The target is a cyclophilin-like domain-containing protein from Pseudomonadota: MPIPIQITAGQTVLNAVLNDTTTARALAARLPMTVEGQRAEFDYCCIARTALETNPAELQDGWTNGDLLYGGGWFAILFAGQEQSKSYRDQMIVGHLEKGELARVRALGANESFTLSLR

The starting design is a 68-residue minibinder: LLTDEEKEEVIDEILDDIEEVAGGKLTEEEFEEFADMVRNLLFSRKLTMENAEGYQAFIISYVEKFVQ

Here is the predicted structure of the unmutated complex.
């Protein structure tokens, strides 16, 4: 069952949903959570020190733009690069931005503080 | 793009900087946690010299705040 969340950066509130993976459920149980993110070419890459349970069967290669990733000490909002992403193996995708939010995340700045909360 | 050898050099430089900035205030467990995070990031991303510097600055700033 998808879990609706909000990702808040300053005055921008992005609507997203967490998927039904083991990691996404564990993440939802720890919300609200604030992470600091650095903008890169394909994503906001945010330090997320809490390790969460991961089912290897739920890992995937690559992503779709709008995907949310949690793993390896990082939370990411993946806003670009899906066409080149297949070479990125074993990604733990935990959710996805809702329709229209992709353009809004792309408009954010270089460093952002993201607060994830249940909606 | 950086080769795997160049990525290892960047990782080593970041870890040296983490130790320097931490000034002995990280436990062994905390240091290894940051080291694992740095390795996961740099091996999972397509690195150029420009974006490697950005990641390094970001991580060091985080560690500075963490040990305050």
């Amino acid at each position: 069952m998808p879990i609706p969340i909000q990702i808040t950066a300053g005055q921008t509130v992005l609507n997203a949903v967490l998927n039904d993976t083991t990691t996404a459920r564990a993440l939802a149980a720890r919300l609200p959570m604030t992470v600091e993110g650095q903008r890169a070419e394909f994503d906001y890459c945010c330090i997320a020190r809490t390790a969460l349970e991961t089912n290897p069967a739920e890992l995937q290669d690559g992503w779709t733009n709008g995907d949310l990733l949690y793993g390896g000490g990082w939370f990411a909002i993946l806003f670009a690069g899906q066409e080149q992403s297949k070479s990125y193996r074993d990604q733990m995708i935990v959710g996805h931005l809702e329709k229209g939010e992709l353009a809004r995340v792309r408009a954010l700045g270089a460093n952002e503080s993201f607060t994830l909360s249940l909606r | 793009l950086l080769t795997d050898e160049e990525k290892e050099e960047v990782i080593d430089e970041i870890l040296d900087d983490i130790e320097e900035v931490a000034g002995g205030k990280l436990t062994e467990e905390e240091f290894e946690e940051f080291a694992d995070m740095v390795r996961n990031l740099l091996f999972s991303r397509k690195l150029t010299m420009e974006n490697a510097e950005g990641y390094q600055a970001f991580i060091i700033s985080y560690v500075e705040k963490f040990v305050q």

The site spans the target's strand residues Glu36, Gly37, Gln38, Asp43, Cys45, Ile47 and Trp74, with nearby loops carrying Ala40, Glu41, Arg49, Gly72, Gly73 and Tyr88. The binder meets it with helices 2 and 3 and the loop between them. Every structure and binding outcome here is computed, not measured. Each trial makes replacements in the incumbent, the best design so far.

Trial 1. Does the Phe58 to Tyr variant bind the target less well than the incumbent?

Prediction: No, about as well. On helix 3, Phe58 packs against target Glu36, Gly37, Gln38 and Ile47. Tyrosine adds hydrogen bonds to the Glu36 and Ile47 backbone and reaches Trp74, but gives up packing on Glu36 and Gly37. The starting design stays.

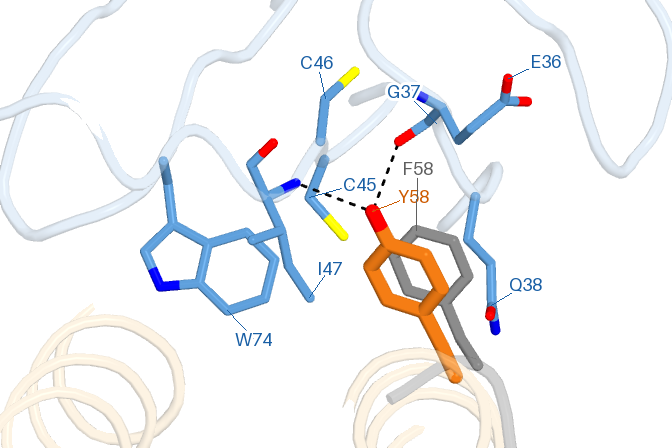
Phe58 to Tyr near target Glu36, Gln38 and Ile47, with the old side chain gray, the new one orange and target residues blue. Dashes in these pictures mark polar contacts in a single prediction; the description keeps to bonds found in a majority of the models.

Trial 2. Assume Met37 to Leu is introduced. Is binding expected to drop?

Prediction: No, it rises. Both side chains pack from helix 2 against target Ile47, Gly73 and Trp74, with a backbone hydrogen bond to Trp74. Binder Phe58 now touches Trp74 too. Less flexible leucine may fit this nonpolar patch better, and it is carried forward.

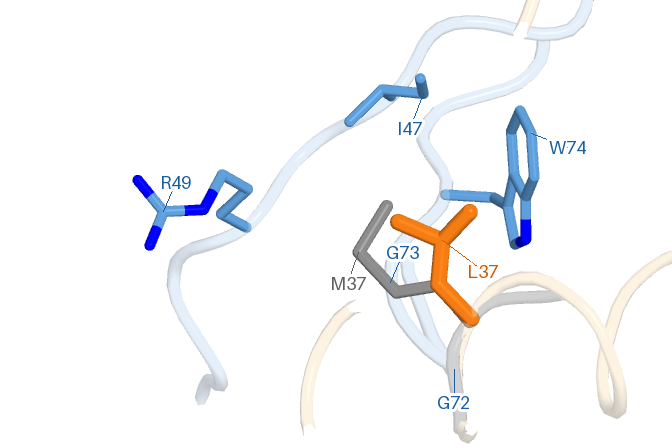
Met37 to Leu beside target Ile47, Gly73 and Trp74.

Trial 3. Is there any binding benefit from Phe34 to Ala?

Prediction: None, it is a liability. Phe34, on helix 2, only grazes target Arg49, and alanine makes no lasting contact. So small a loss hardly explains the result; the ring may also support the binder's fold.

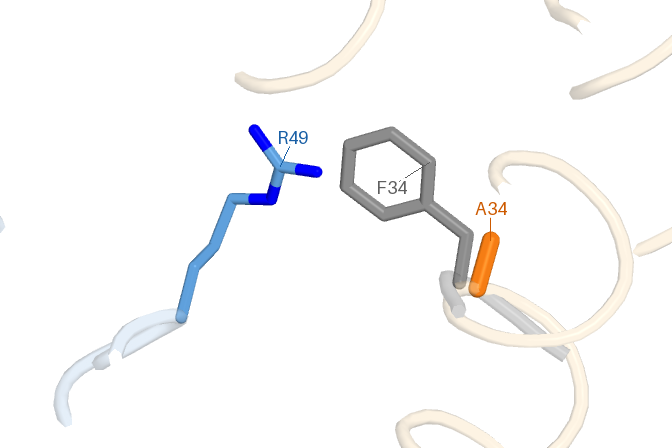
Phe34 to Ala near target Arg49.

Trial 4. Does the Tyr55 to His variant bind less well than the incumbent?

Prediction: No, roughly as well. This helix 3 position trades packing on target Ala40 for a hydrogen bond to Gln38, which the backbone of binder Gly54 also engages. The exchange appears even, and Tyr55 stays.

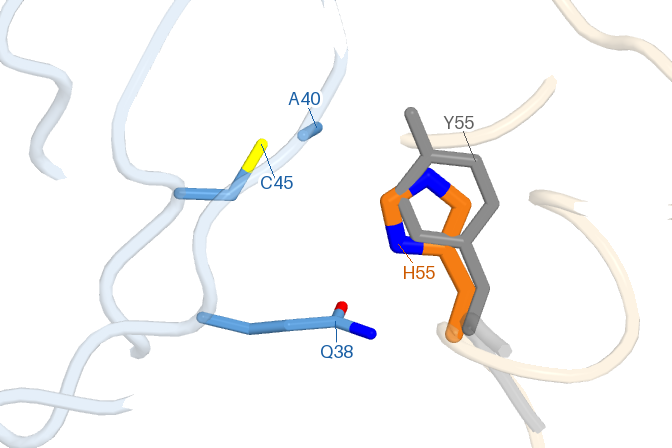
Tyr55 to His near target Gln38 and Ala40.

Trial 5. Suppose Leu37 becomes Val. Should binding drop?

Prediction: Yes, it drops. Valine keeps the contacts with target Gly73 and Trp74 but no longer reaches Ile47. It is probably too short for the patch, and it is also a poorer helix former.

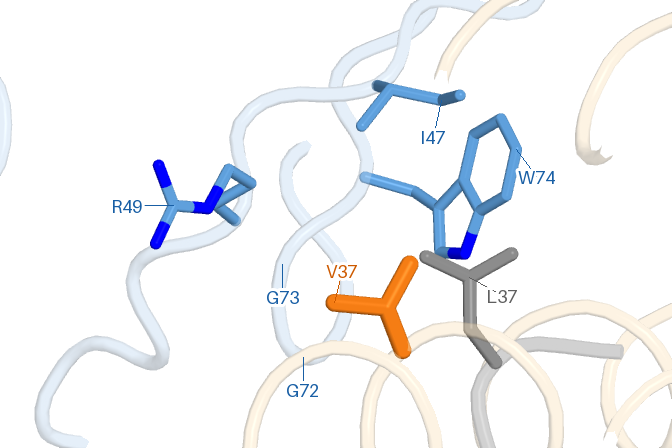
Leu37 to Val beside target Ile47, Gly73 and Trp74.

Trial 6. Does binding benefit from Glu33 to Tyr together with Leu37 to Met?

Prediction: No, the pair is a large liability. On helix 2, Tyr33 still packs against target Arg49 but cannot form glutamate's salt bridge. Met37 keeps leucine's contacts, yet reverses the gain of trial 2. Tyrosine's own share is unknown.

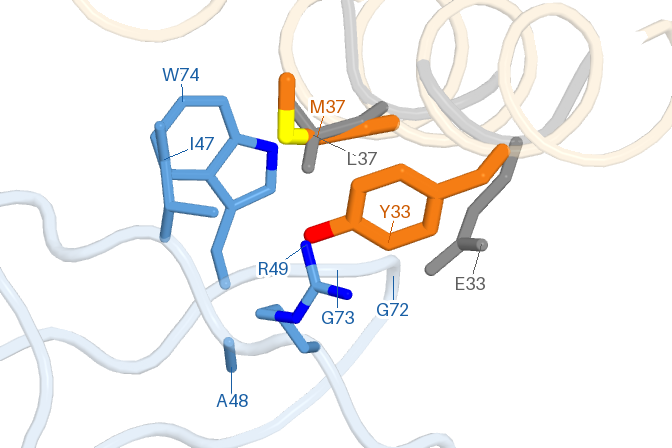
Glu33 to Tyr and Leu37 to Met near target Ile47, Arg49 and Trp74.

Trial 7. Does a variant with Glu33 to Asp and Tyr55 to Phe bind less well than the incumbent?

Prediction: No, it binds better. Asp33 keeps the salt bridge to target Arg49, though not the packing. Phe55, lacking a hydroxyl, extends its packing from Ala40 to Gln38, Arg39 and Cys45. That broader contact may help, but neither replacement is tested alone. Both are carried forward.

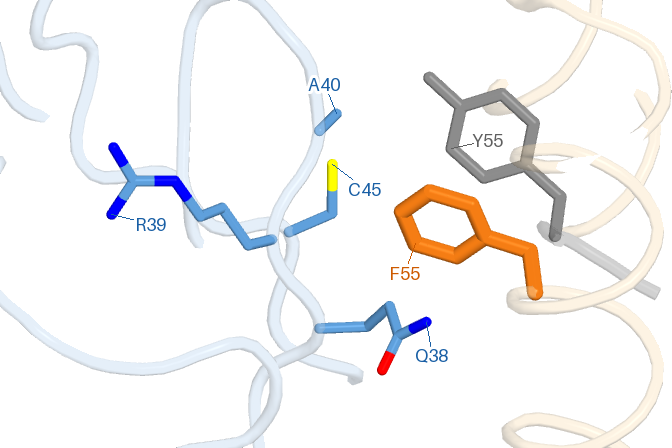
Tyr55 to Phe among target Gln38, Arg39, Ala40 and Cys45.

Trial 8. Assume Asn51 to Gln is introduced. Is binding expected to fall?

Prediction: No, it rises greatly. Asn51, on helix 3, has no stable target contact. Glutamine, one methylene longer, hydrogen-bonds to target Glu41, so reach probably matters. Binder Lys46 also gains a hydrogen bond to target Ser87, while Asp33 loses its salt bridge. This variant becomes the incumbent.

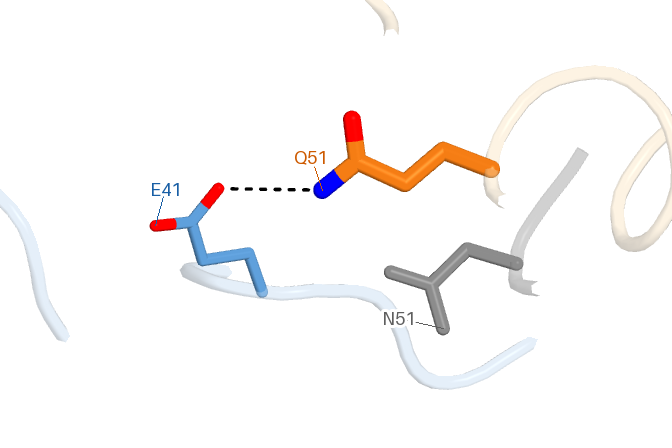
Asn51 to Gln near target Glu41.

Trial 9. Is there any binding benefit from Ile59 to Leu?

Prediction: No benefit, no harm. Both isomers pack from helix 3 against target Trp74, which seems to accept either branching pattern. Ile59 stays.

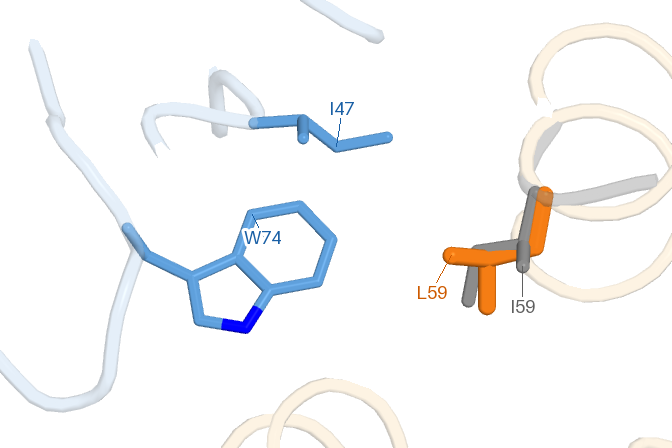
Ile59 to Leu near target Ile47 and Trp74.

Trial 10. Does the Leu41 to Phe variant bind less well than the incumbent?

Prediction: Yes, far less well. Leu41, on helix 2, rests against target Trp74, and phenylalanine adds Cys45. However, binder Ile59 loses Trp74, and Phe55 shifts from Ala40 and Cys45 onto Trp74. The ring seems to crowd its neighbors.

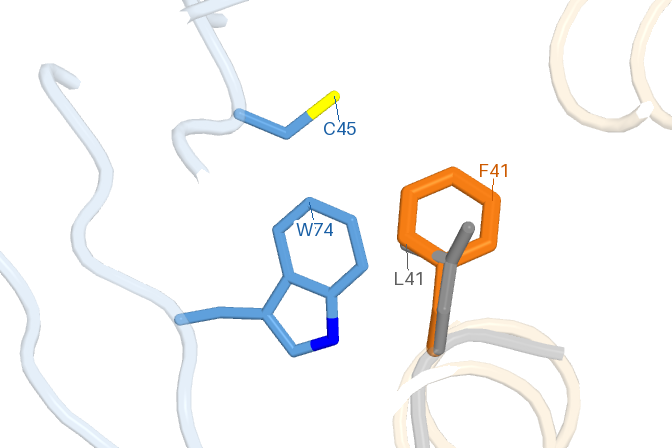
Leu41 to Phe beside target Cys45 and Trp74.

Trial 11. Suppose Leu41 to Met and Phe58 to Tyr are combined. Should binding drop?

Prediction: Yes, sharply. Met41 adds target Cys45, and Tyr58 again hydrogen-bonds to the target backbone. Binder Ile59 loses Trp74, as with Phe41, and Lys46 loses Ser87 and Tyr88. Methionine may likewise disturb its neighbors, though either replacement could contribute.

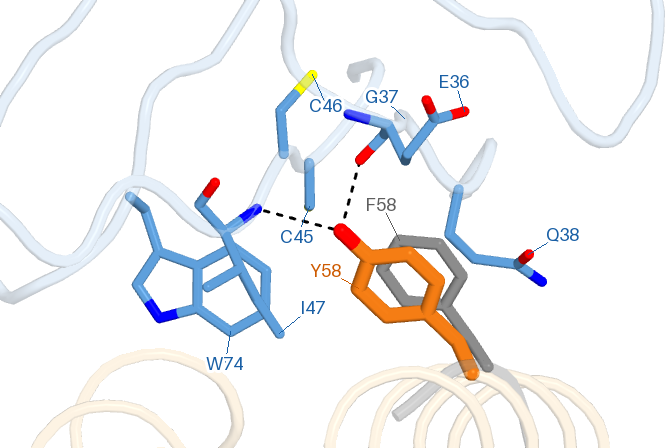
Phe58 to Tyr near target Glu36, Gln38, Ile47 and Trp74.

Trial 12. Does binding benefit from Phe34 to Leu with Arg45 to Lys?

Prediction: No, it suffers greatly. Leu34 still packs against target Arg49. In the binder's loop, Lys45 keeps the salt bridge to target Asp43 but moves its packing from Phe42 to Ala40 and Cys45, while neighboring Lys46 loses Ser87. Preserving charge and nonpolar character is apparently not enough, but the two effects cannot be separated.

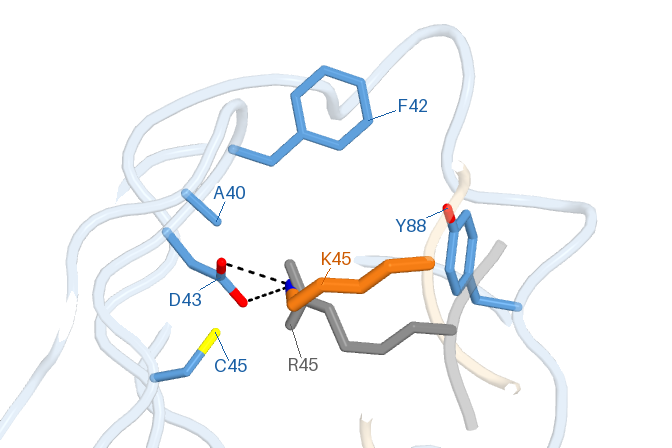
Arg45 to Lys near target Ala40, Phe42, Asp43 and Cys45.

Trial 13. Does a variant with Leu37 to Glu and Lys46 to Ile bind less well than the incumbent?

Prediction: Yes, much less well. Glu37 forms a salt bridge with target Arg49 but stops packing on Ile47 and Trp74. Ile46 loses lysine's hold on Ser87 and Tyr88, and binder Asn40 loses its hydrogen bond to the Gly72 backbone. Both the charge in a nonpolar patch and the lost loop contacts are plausible costs.

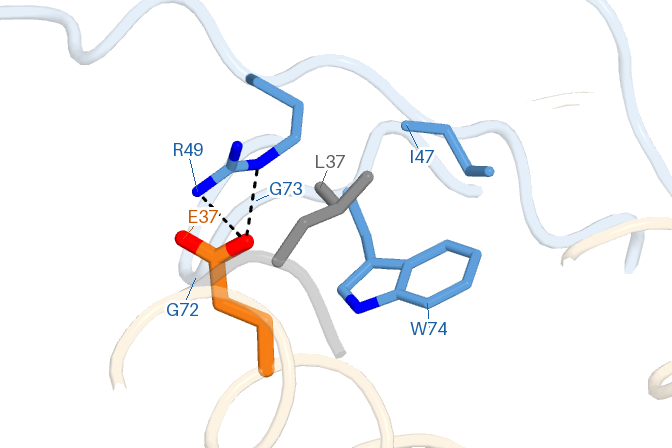
Leu37 to Glu near target Ile47, Arg49, Gly73 and Trp74.

Trial 14. Assume Phe55 to His is introduced. Is binding expected to drop?

Prediction: No, it stays about level. Histidine keeps target Cys45, loses Ala40 and hydrogen-bonds to Gln38. As in trial 4, a polar contact seems to offset lost packing. Phe55 stays.

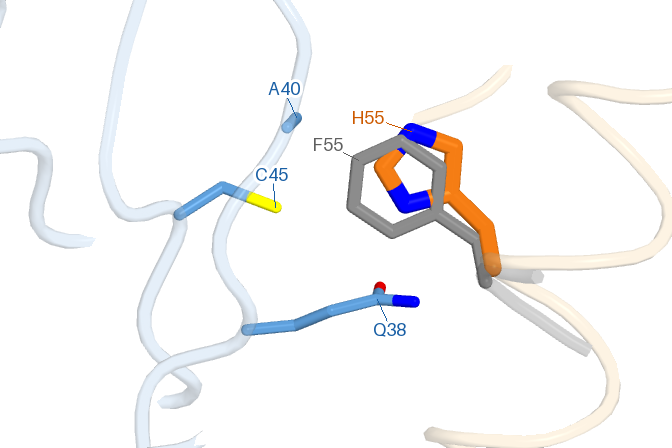
Phe55 to His near target Gln38, Ala40 and Cys45.

Trial 15. Is there any binding benefit from Phe58 to Tyr alone in the present incumbent?

Prediction: None, it is a liability. Tyrosine again hydrogen-bonds to the backbone of target Glu36 and Ile47 and loses Gly37. This time binder Leu37 also loses Gly73, Lys46 loses Ser87 and Tyr62 loses Glu36. A replacement that was neutral in trial 1 may now unsettle a better-fitted interface.

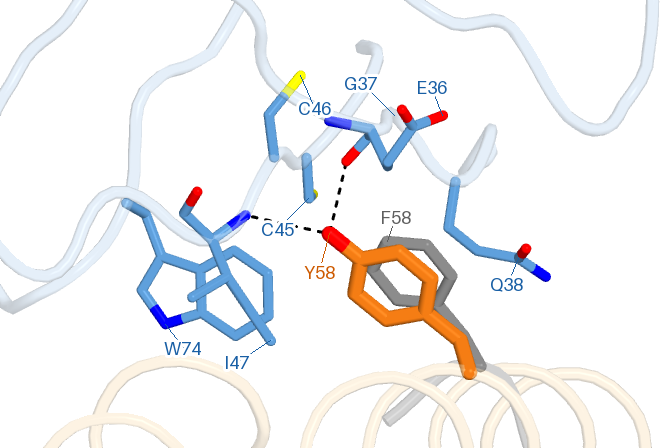
Phe58 to Tyr beside target Glu36, Gly37 and Ile47.

Trial 16. Does the Phe58 to Gly variant bind less well than the incumbent?

Prediction: Yes, far less well. The ring's packing across target Glu36, Gly37, Gln38, Ile47 and Trp74 shrinks to a faint touch on Gln38. Glycine probably leaves a cavity and may also loosen helix 3.

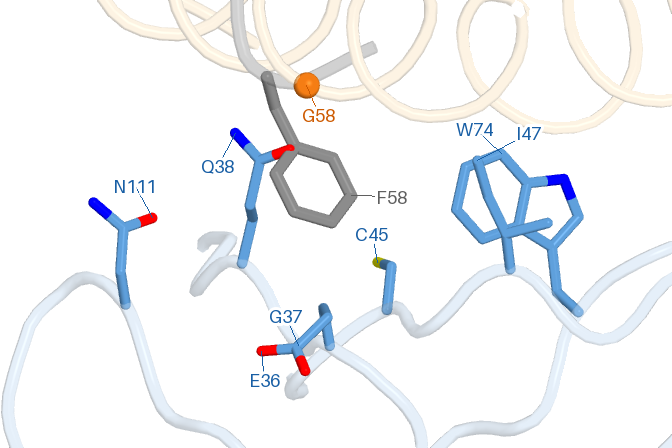
Phe58 to Gly near target Glu36, Gln38, Ile47 and Trp74.

Trial 17. Suppose Asn40 to His and Phe58 to Trp are combined. Should binding drop?

Prediction: Yes, steeply. On helix 2, His40 packs against target Gly72 and Trp74 but loses asparagine's hydrogen bond to the Gly72 backbone. Trp58 keeps phenylalanine's partners, yet binder Ile59 loses Trp74 and Lys46 loses Ser87 and Tyr88. Added bulk, the missing bond or both may be responsible.

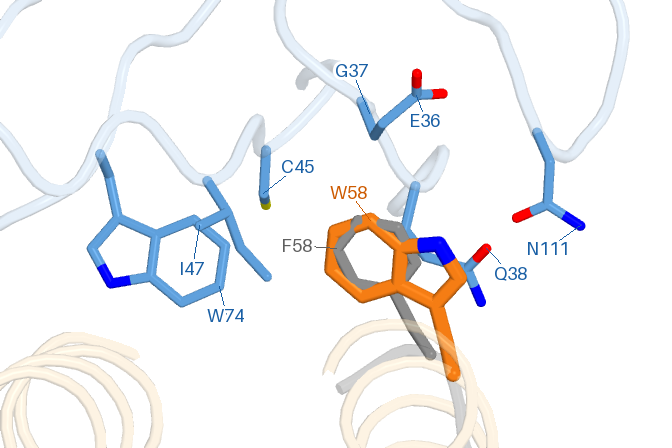
Phe58 to Trp among target Glu36, Gln38, Ile47 and Trp74.

The best design comes from trial 8. It carries Glu33 to Asp, Met37 to Leu, Asn51 to Gln and Tyr55 to Phe, and is predicted to bind far better than the start, with a confidently modelled interface.

Its sequence is: LLTDEEKEEVIDEILDDIEEVAGGKLTEEEFEDFADLVRNLLFSRKLTMEQAEGFQAFIISYVEKFVQ

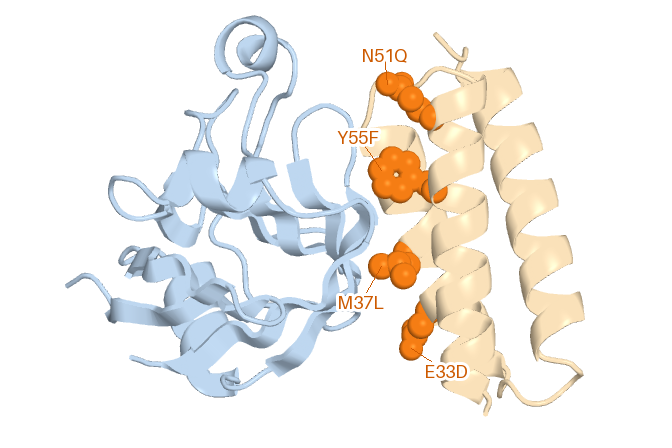
The final complex, with the target pale blue, the binder pale orange and side chains that differ from the start as orange spheres.

The predictions favor closely fitted nonpolar side chains around target Ile47 and Trp74: leucine at binder positions 37 and 41, phenylalanine at 58, and isoleucine or leucine at 59. Position 55 takes phenylalanine or histidine against target Gln38 and Cys45, and Phe34 is worth keeping beside target Arg49.

Around this core, they favor polar groups with enough reach, most clearly binder Gln51 for target Glu41. The best design also pairs binder Asn40 with the target's Gly72 backbone, Arg45 with Asp43, and Lys46 with Ser87 and Tyr88, although these binder positions change only in paired replacements. Binder Asp33 is retained, but its salt bridge appears dispensable.

The predictions argue against alanine at binder position 34, valine or methionine at 37, phenylalanine at 41, and glycine or, in the improved design, tyrosine at 58. An added contact tends not to pay when neighboring residues lose theirs.